Target, a 3'-5' exonuclease from Yersinia: MNNLMIDIETLSQQQNAAIATIAAAFFDPTSGEVGAKFYARLDWEEDIKKGGHFSPNTIKWWLRQSSEARAEIVTDNNEHTCVALTDFYDFIIKHKPENFPLYVWAKSPSFDLAIIREAFVRYSISTAVVWKYWDERDVRTVEAIGKMLGILPRAKAKPTHHAMNDVHDQILAVSSVITRINSEFNLPPFGYEEETK

Starting nanobody, numbered sequentially along its chain: QVQLQESGGGLVQAGGSLRLSCAASGNTSNINIMGWYRQAPGKEREFVAGISGSDTYYADSVKGRFTISRDNAKNTVYLQMNSLKPEDTAVYYCAARDYETGDRYWGQGTQVTVSS

Structure prediction before any mutation:
């Protein structure tokens, strides 16, 4: 599998936001099959000390969430941020295809992937080794196409405050659109392809 | 389903050394991070050292004095504590994380006491 879905929860909307959770899963966009998964709860207080941003508006937003959602980001069951980010890097390297590009998906790359990239810089972890910016993929664009084509419902999904549930929902949305397009055009399965080189 | 067994705590004089061990057992297939935390009386539990793959991380208060290492064949992590200070007195907890679920596992803790 050469597609990775990522979702994060944060303490700010700025690019240097402190990260509260990271969820990721490898998947096949032509089937919706889910591969290897990663989930981490981060010590965002430590991340703030290292330069992560938090905002009062985001804190107020968290205070309005359910007790279950708050418990995922206010917990002794978290990990020191630099260790967790290195574990995330190692997870990607372990599971990505050796000879094929890695496509990285988020809703949106300009939020989730940008914030992770800034965090990797903050902790001296190079993102150039993991994925290229032109291999980033946007769930929102695929969802918009799916809604225009009547493949996806217009109804919003129930808000979730667990990043792994969001990863699952995003995989279902993307794979539903791609699978339907492949079927309508009688195309071979779209996804990971063996390199000819 | 992961169990952590610590050993090696005890009483030591300031300037002395101690080596902690933590053996992991059970379903360890998703355990990539292991590490050490400590809790002094009346204080919150704090990060001491962690290891992910071959990469190591240390709290500022222990850098240069403590060394974390791991024997992957034995699923065991070690904390070599040198130049111990009375401020290092705490219960030391081994910790592991399942990278798929995010679940944390803790040992029972081992007491380290550094006398002046």
């Amino acid at each position: 599998m050469n597609n990775l879905m990522i979702d994060i929860e944060t303490l700010s909307q700025q690019q240097n936001a402190a990260i509260a959770t990271i969820a990721a899963a490898f998947f096949d966009p032509t089937s919706g099959e889910v591969g290897a998964k990663f989930y981490a709860r981060l010590d965002w207080e430590e991340d703030i000390k290292k330069g992560g941003h938090f905002s009062p508006n985001t804190i107020k937003w968290w205070l309005r969430q359910s007790s279950e959602a708050r418990a995922e980001i206010v917990t002794d069951n978290n990990e020191h941020t630099c260790v967790a980010l290195t574990d995330f890097y190692d997870f990607i390297i372990k599971h990505k295809p050796e000879n094929f590009p890695l496509y990285v998906w988020a809703k949106s790359p300009s939020f989730d992937l940008a914030i992770i990239r800034e965090a990797f810089v903050r902790y001296s972890i190079s993102t150039a080794v993991v994925w290229k910016y032109w291999d980033e993929r946007d769930v929102r664009t695929v969802e918009a196409i799916g809604k225009m084509l009547g493949i996806l419902p217009r109804a919003k999904a129930k808000p979730t405050h667990h990043a792994m549930n969001d990863v699952h929902d995003q995989i279902l949305a993307v794979s539903s659109v791609i699978t339907r397009i492949n079927s309508e055009f009688n195309l071979p399965p779209f996804g990971y392809e063996e390199e000819t080189k | 389903q992961v169990q952590l067994q610590e050993s090696g705590g005890g009483l030591v004089q300031a300037g002395g050394s101690l080596r902690l061990s933590c053996a992991a057992s059970g379903n360890t297939s998703n355990i990539n991070i292991m590490g050490w935390y400590r809790q002094a009386p009346g204080k919150e539990r704090e990060f001491v050292a962690g290891i992910s793959g071959s990469d190591t991380y240390y709290a500022d208060s222990v850098k240069g004095r403590f060394t974390i290492s791991r024997d992957n064949a034995k699923n065991t992590v070690y904390l070599q504590m040198n130049s111990l200070k009375p401020e290092d007195t705490a219960v030391y907890y081994c910790a592991a994380r399942d990278y798929e679920t995010g679940d944390r596992y803790w040992g029972q803790g081992t007491q380290v006491t550094v006398s002046s």

The target site has a helical face (C82, V83, T86, D87, D90, F91, K94, H95), a strand running from K37 to R41, and a loop from D76 to H80. It mixes nonpolar surface with acidic side chains and accessible backbone. The nanobody's CDR1 and CDR2 lie mainly against the helix, while CDR3 reaches the strand and loop. All structures and changes in binding described here are computed, and none has been measured. Each round makes its swaps in the parent sequence, the best design up to that point.

The first round is R97K, in CDR3. The binder's R97 hydrogen-bonds to the backbone of target Y39, rests against A40 and forms a salt bridge with D87. R97K is a large predicted loss for binding. Lysine keeps those contacts and also touches target E79, while the binder's framework Y37 loses its hydrogen bond to E79. The contacts do not explain so large a drop, but keeping the charge is evidently not enough.

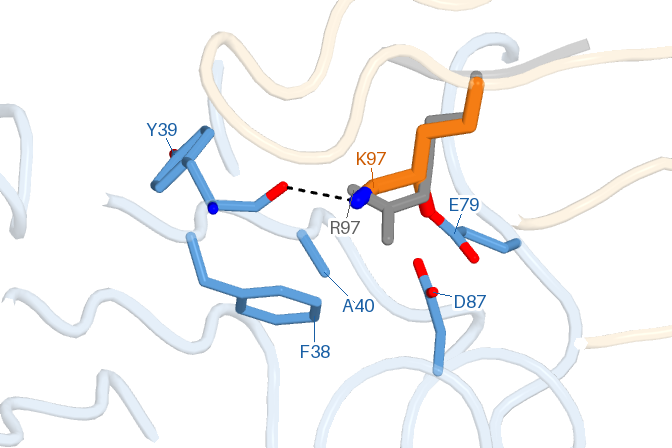
R97K among target F38, Y39, A40, E79 and D87, with the old side chain gray, the new one orange and the target's residues blue. Each close-up shows one of several predicted models, with close polar atoms joined by dashes; only those that persist from model to model count as bonds in the text.

R97Y replaces the same arginine, which links the target's strand and helix, with an aromatic ring. When you put R97Y into the binder, predicted affinity falls sharply. No reliable bound arrangement emerges. A large, rigid ring may fit poorly between strand and helix.

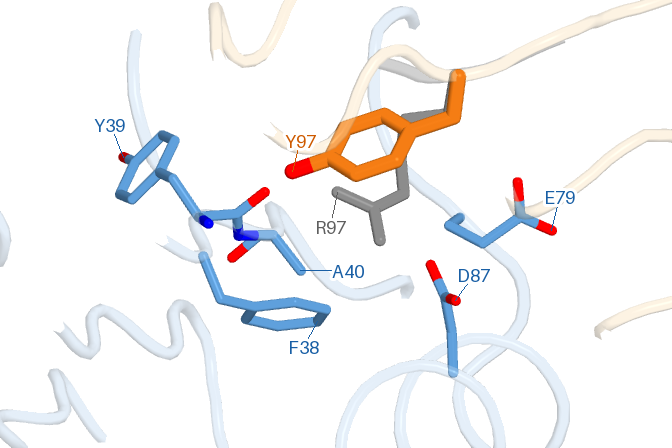
R97Y laid onto the parent's pose, near target Y39, A40, E79 and D87.

E100Y changes a CDR3 glutamate that only grazes target K37, F38, Y39 and M164. Where E100Y is made, modelled affinity is about preserved. The binder adopts a different pose, however, with the tyrosine brushing target S126, T127 and A128. The tie therefore says little about tyrosine at the original site, and the parent stays.

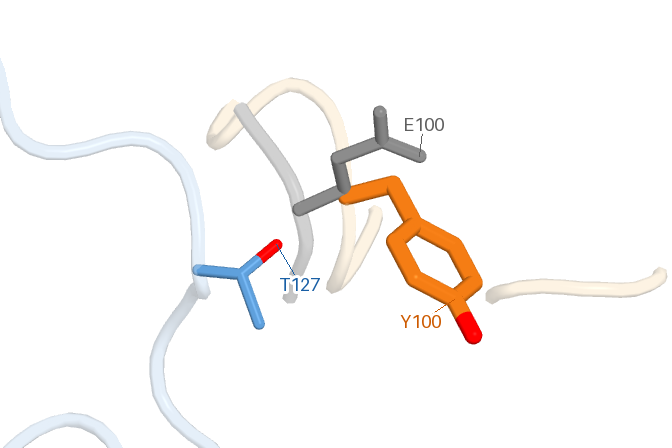
E100Y near target T127, with the old binder laid onto the new pose.

N32S shortens a CDR1 residue that hydrogen-bonds to target D87. Set against the parent sequence, N32S roughly matches it in predicted binding. Serine keeps that bond, the binder's S52 switches its hydrogen bond from target D90 to D87, and binder Y37 lets go of E79. Either small polar side chain seems to serve, and N32 is kept.

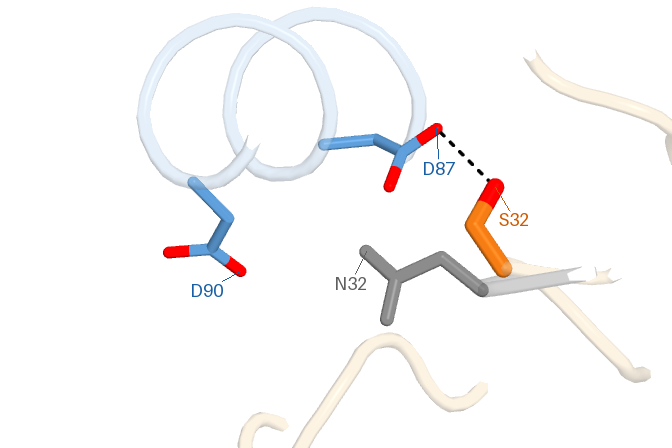
N32S beside target D87 and D90.

D103N removes a negative charge from a CDR3 residue in only faint contact with target R41 and N77. The swap is predicted to be essentially binding-neutral. Asparagine skims the same residues, suggesting that the charge contributes little.

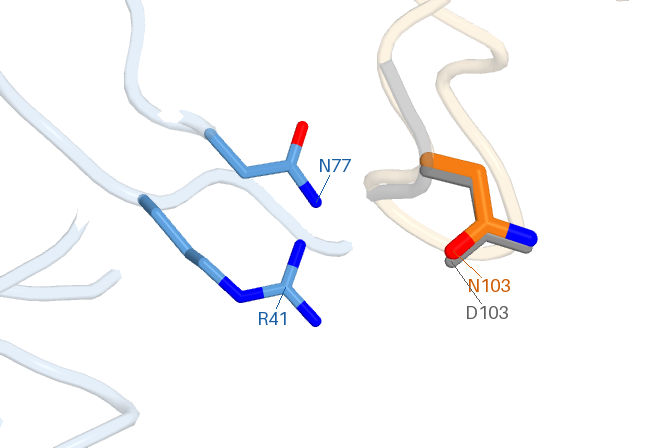
D103N near target R41 and N77.

D103Q tries a longer amide in place of that same loosely engaged aspartate. With D103Q in the binder, expected affinity more or less holds. Glutamine merely brushes target R41. The position looks peripheral, and neither amide is carried forward.

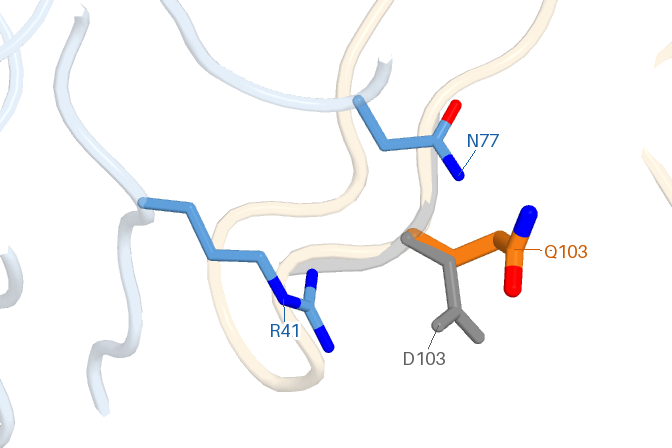
D103Q near target R41 and N77.

Y57F removes a hydroxyl in CDR2. The binder's Y57 lies against target C82, V83 and T86 and hydrogen-bonds to T86. Where Y57F is made, computed affinity climbs, and the variant becomes the parent sequence. Phenylalanine keeps the packing without the hydrogen bond, and framework W106 gains a bond to target N77. The ring is probably what this largely nonpolar patch needs, since a hydroxyl may barely repay the cost of leaving water.

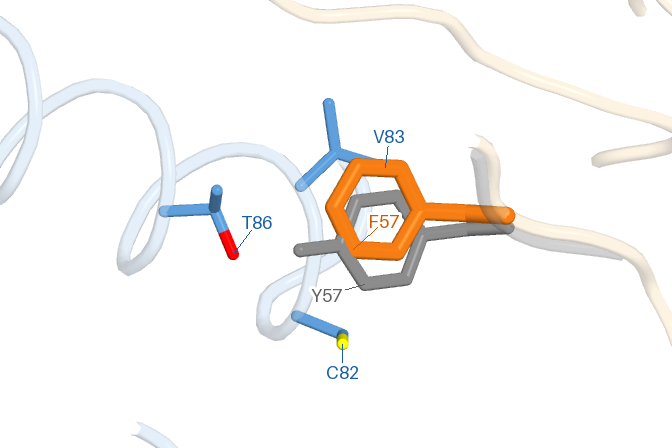
Y57F against target C82, V83 and T86.

G102R adds a long, charged side chain to CDR3, where the glycine's backbone hydrogen-bonds with target Y39 and R41. In the prediction, G102R underperforms the parent by a wide margin. The complex has no dependable pose. Glycine may allow a close approach to the strand, or a backbone bend, that a large side chain prevents.

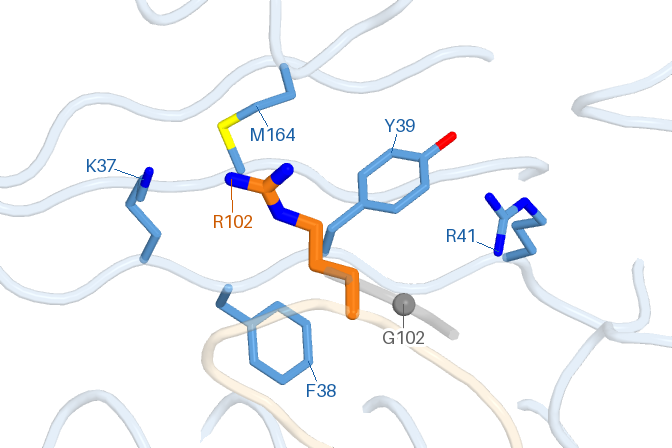
G102R laid onto the parent's pose, near target K37, F38, Y39, R41 and M164.

F57G strips away the binder ring that covers target C82, V83 and T86. F57G is a heavy loss for modelled binding. Glycine makes no lasting contact with the target. Binder R97 now touches E79, but R104 loses its packing against target N77 and W106 its bond there. Together with Y57F, this suggests that the ring matters far more than the hydroxyl did.

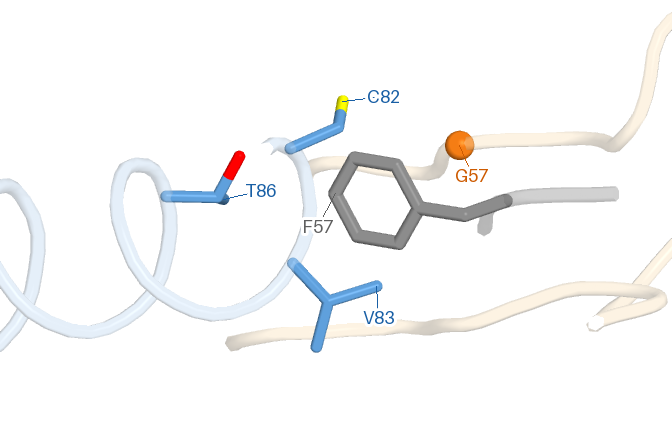
F57G beside target C82, V83 and T86.

R97W+R104N replaces two CDR3 arginines. R97 contacts target F38, Y39, A40 and D87, while R104 lies against N77, bonds to the backbone of N78 and forms a salt bridge with E79. When you put this pair into the binder, predicted affinity drops steeply. Tryptophan touches only E79, and asparagine holds on to N77 and N78 without the salt bridge. Binder I33 and Y37 also lose E79, and W106 loses N77. Poor fit of a bulky ring would echo R97Y, but the two swaps cannot be judged separately.

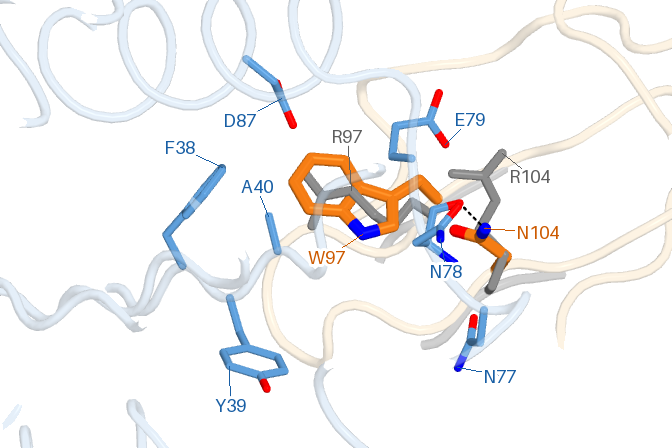
R97W+R104N among target Y39, A40, N77, N78, E79 and D87.

S52A+R97H pairs a CDR2 swap with one in CDR3. The binder's S52 hydrogen-bonds to target D90, and R97 has its strand contacts and salt bridge to D87. Where both are made, expected affinity rises, giving a new parent sequence. Alanine settles against target T86. Histidine keeps the Y39 backbone bond, packs against A40 and E79, and forgoes the salt bridge, while binder I33 and Y37 lose contact with E79. A compact polar ring may fit where the larger rings did not, and alanine may suit the methyl group of T86. Neither swap is tested alone, so the credit is shared.

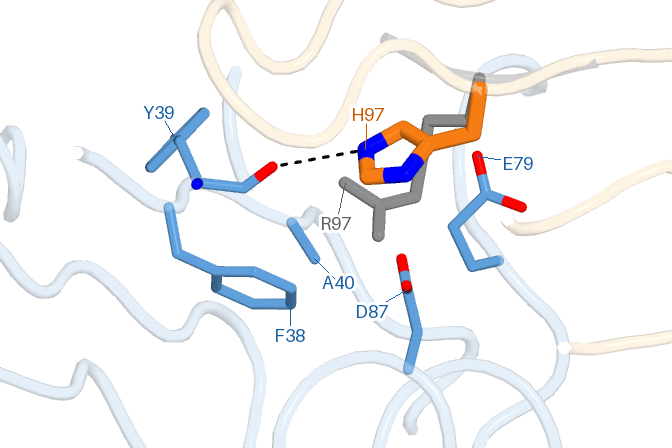
R97H among target F38, Y39, A40, E79 and D87.

N32F+I51H enlarges a CDR1 residue and alters one in CDR2. In this parent, N32 hydrogen-bonds to target D87 and D90, whereas I51 hardly reaches V83. The pair falls far short of the parent in computed binding. No trustworthy pose is found. Phenylalanine cannot donate hydrogen bonds to the aspartates, and histidine may disturb the nanobody's own packing, so either could be responsible.

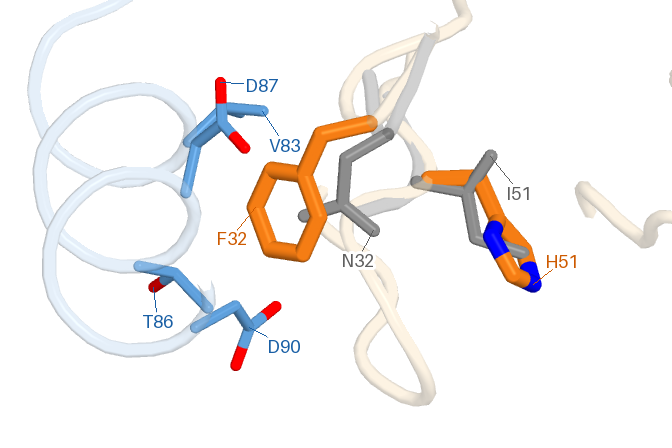
N32F+I51H laid onto the parent's pose, near target V83, T86, D87 and D90.

G102I puts a branched, nonpolar side chain on the binder glycine whose backbone bonds to target R41. G102I is a major predicted loss for binding. Again the model cannot place the binder with confidence. Since arginine and isoleucine fare alike, added bulk or lost backbone freedom is a likelier cause than charge.

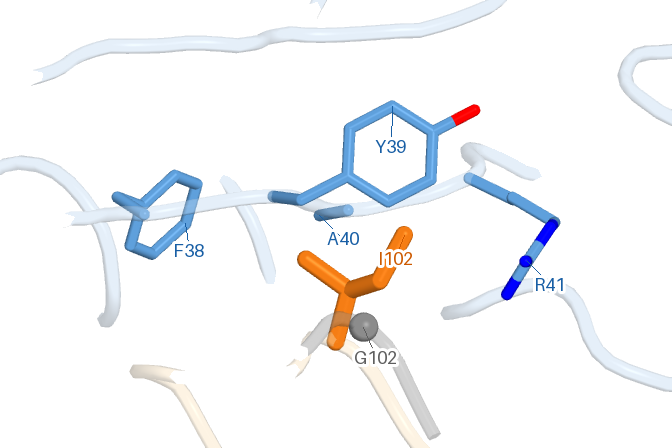
G102I laid onto the parent's pose, near target F38, Y39, A40 and R41.

I33S makes a CDR1 residue smaller and polar. The isoleucine rests against target V83 and D87. When you put I33S into the binder, modelled affinity rises, and this becomes the parent sequence. Serine hydrogen-bonds to target E79 and D87, and binder H97 gains a bond to E79. Binder R104 trades its salt bridge for packing against N78 and E79, and N32 packs less against D87. A hydroxyl probably suits the space between these carboxylates better than a hydrocarbon does.

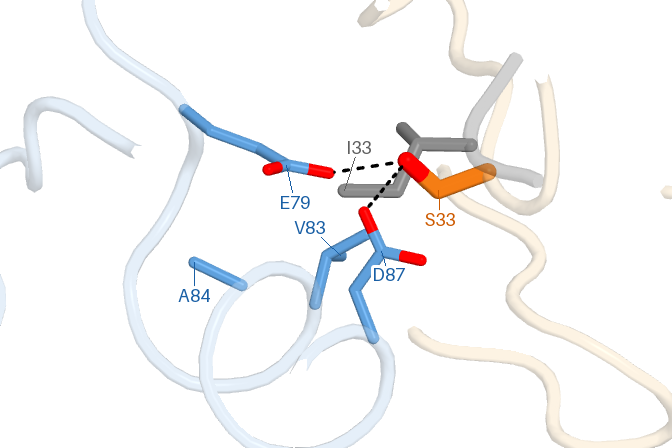
I33S among target E79, V83, A84 and D87.

S29E adds a negative charge at a CDR1 position that scarcely touches target K94. Where S29E is made, predicted affinity is largely unchanged. Glutamate stays at the fringe of K94 without forming a salt bridge, and binder E100 loses its packing against target K37. A nearby opposite charge seems to offer little without close contact, so S29 stays.

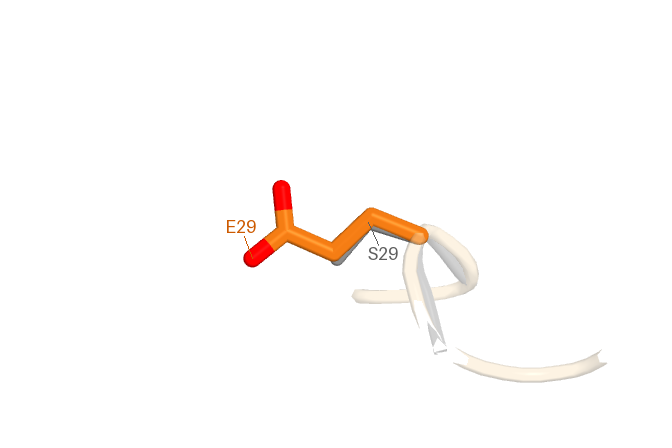
S29E, with no target residue close enough to be drawn.

The best design carries I33S+S52A+Y57F+R97H. It has a confidently modelled interface and is predicted to bind far better than the starting nanobody.

Final sequence: QVQLQESGGGLVQAGGSLRLSCAASGNTSNINSMGWYRQAPGKEREFVAGIAGSDTFYADSVKGRFTISRDNAKNTVYLQMNSLKPEDTAVYYCAAHDYETGDRYWGQGTQVTVSS

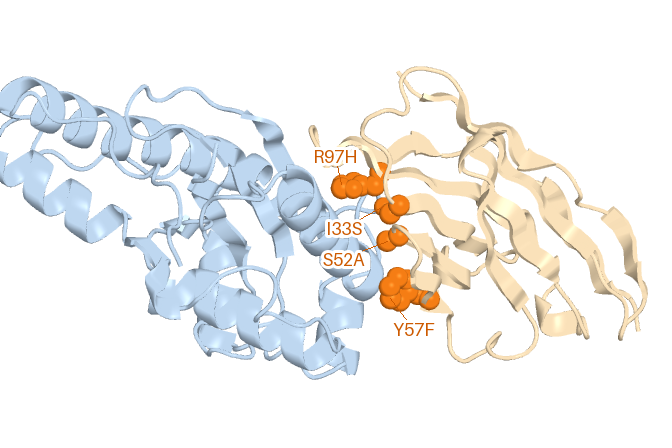
The whole final complex, with the target pale blue, the binder pale orange and the side chains that differ from the start as orange spheres.

The predictions favor small hydrogen-bond donors facing the target's acidic residues: serine at binder position 33 for E79 and D87, and asparagine at 32 for D87 and D90, with serine tolerated there. They favor a phenylalanine ring at 57 over target C82, V83 and T86. They also favor histidine at 97, between the strand and the acids, together with alanine at 52 against T86. Position 102 is best left as glycine, with its backbone bonded to the target's strand.

Other binder residues complete the modelled interface, though none is varied alone. F47 packs against target H80 and V83, Y99 pairs with the Y39 backbone and covers F38, F91 and H95, and R104 and W106 hold the loop around N77.

The predictions argue against bulk at 102, removal of the ring at 57, and lysine or tyrosine at 97, as well as the pairs R97W+R104N and N32F+I51H. Changing charge at peripheral positions 29 and 103 brings no expected gain. Despite the site's acidity, close fit and well-placed hydrogen bonds appear to count for more than salt bridges.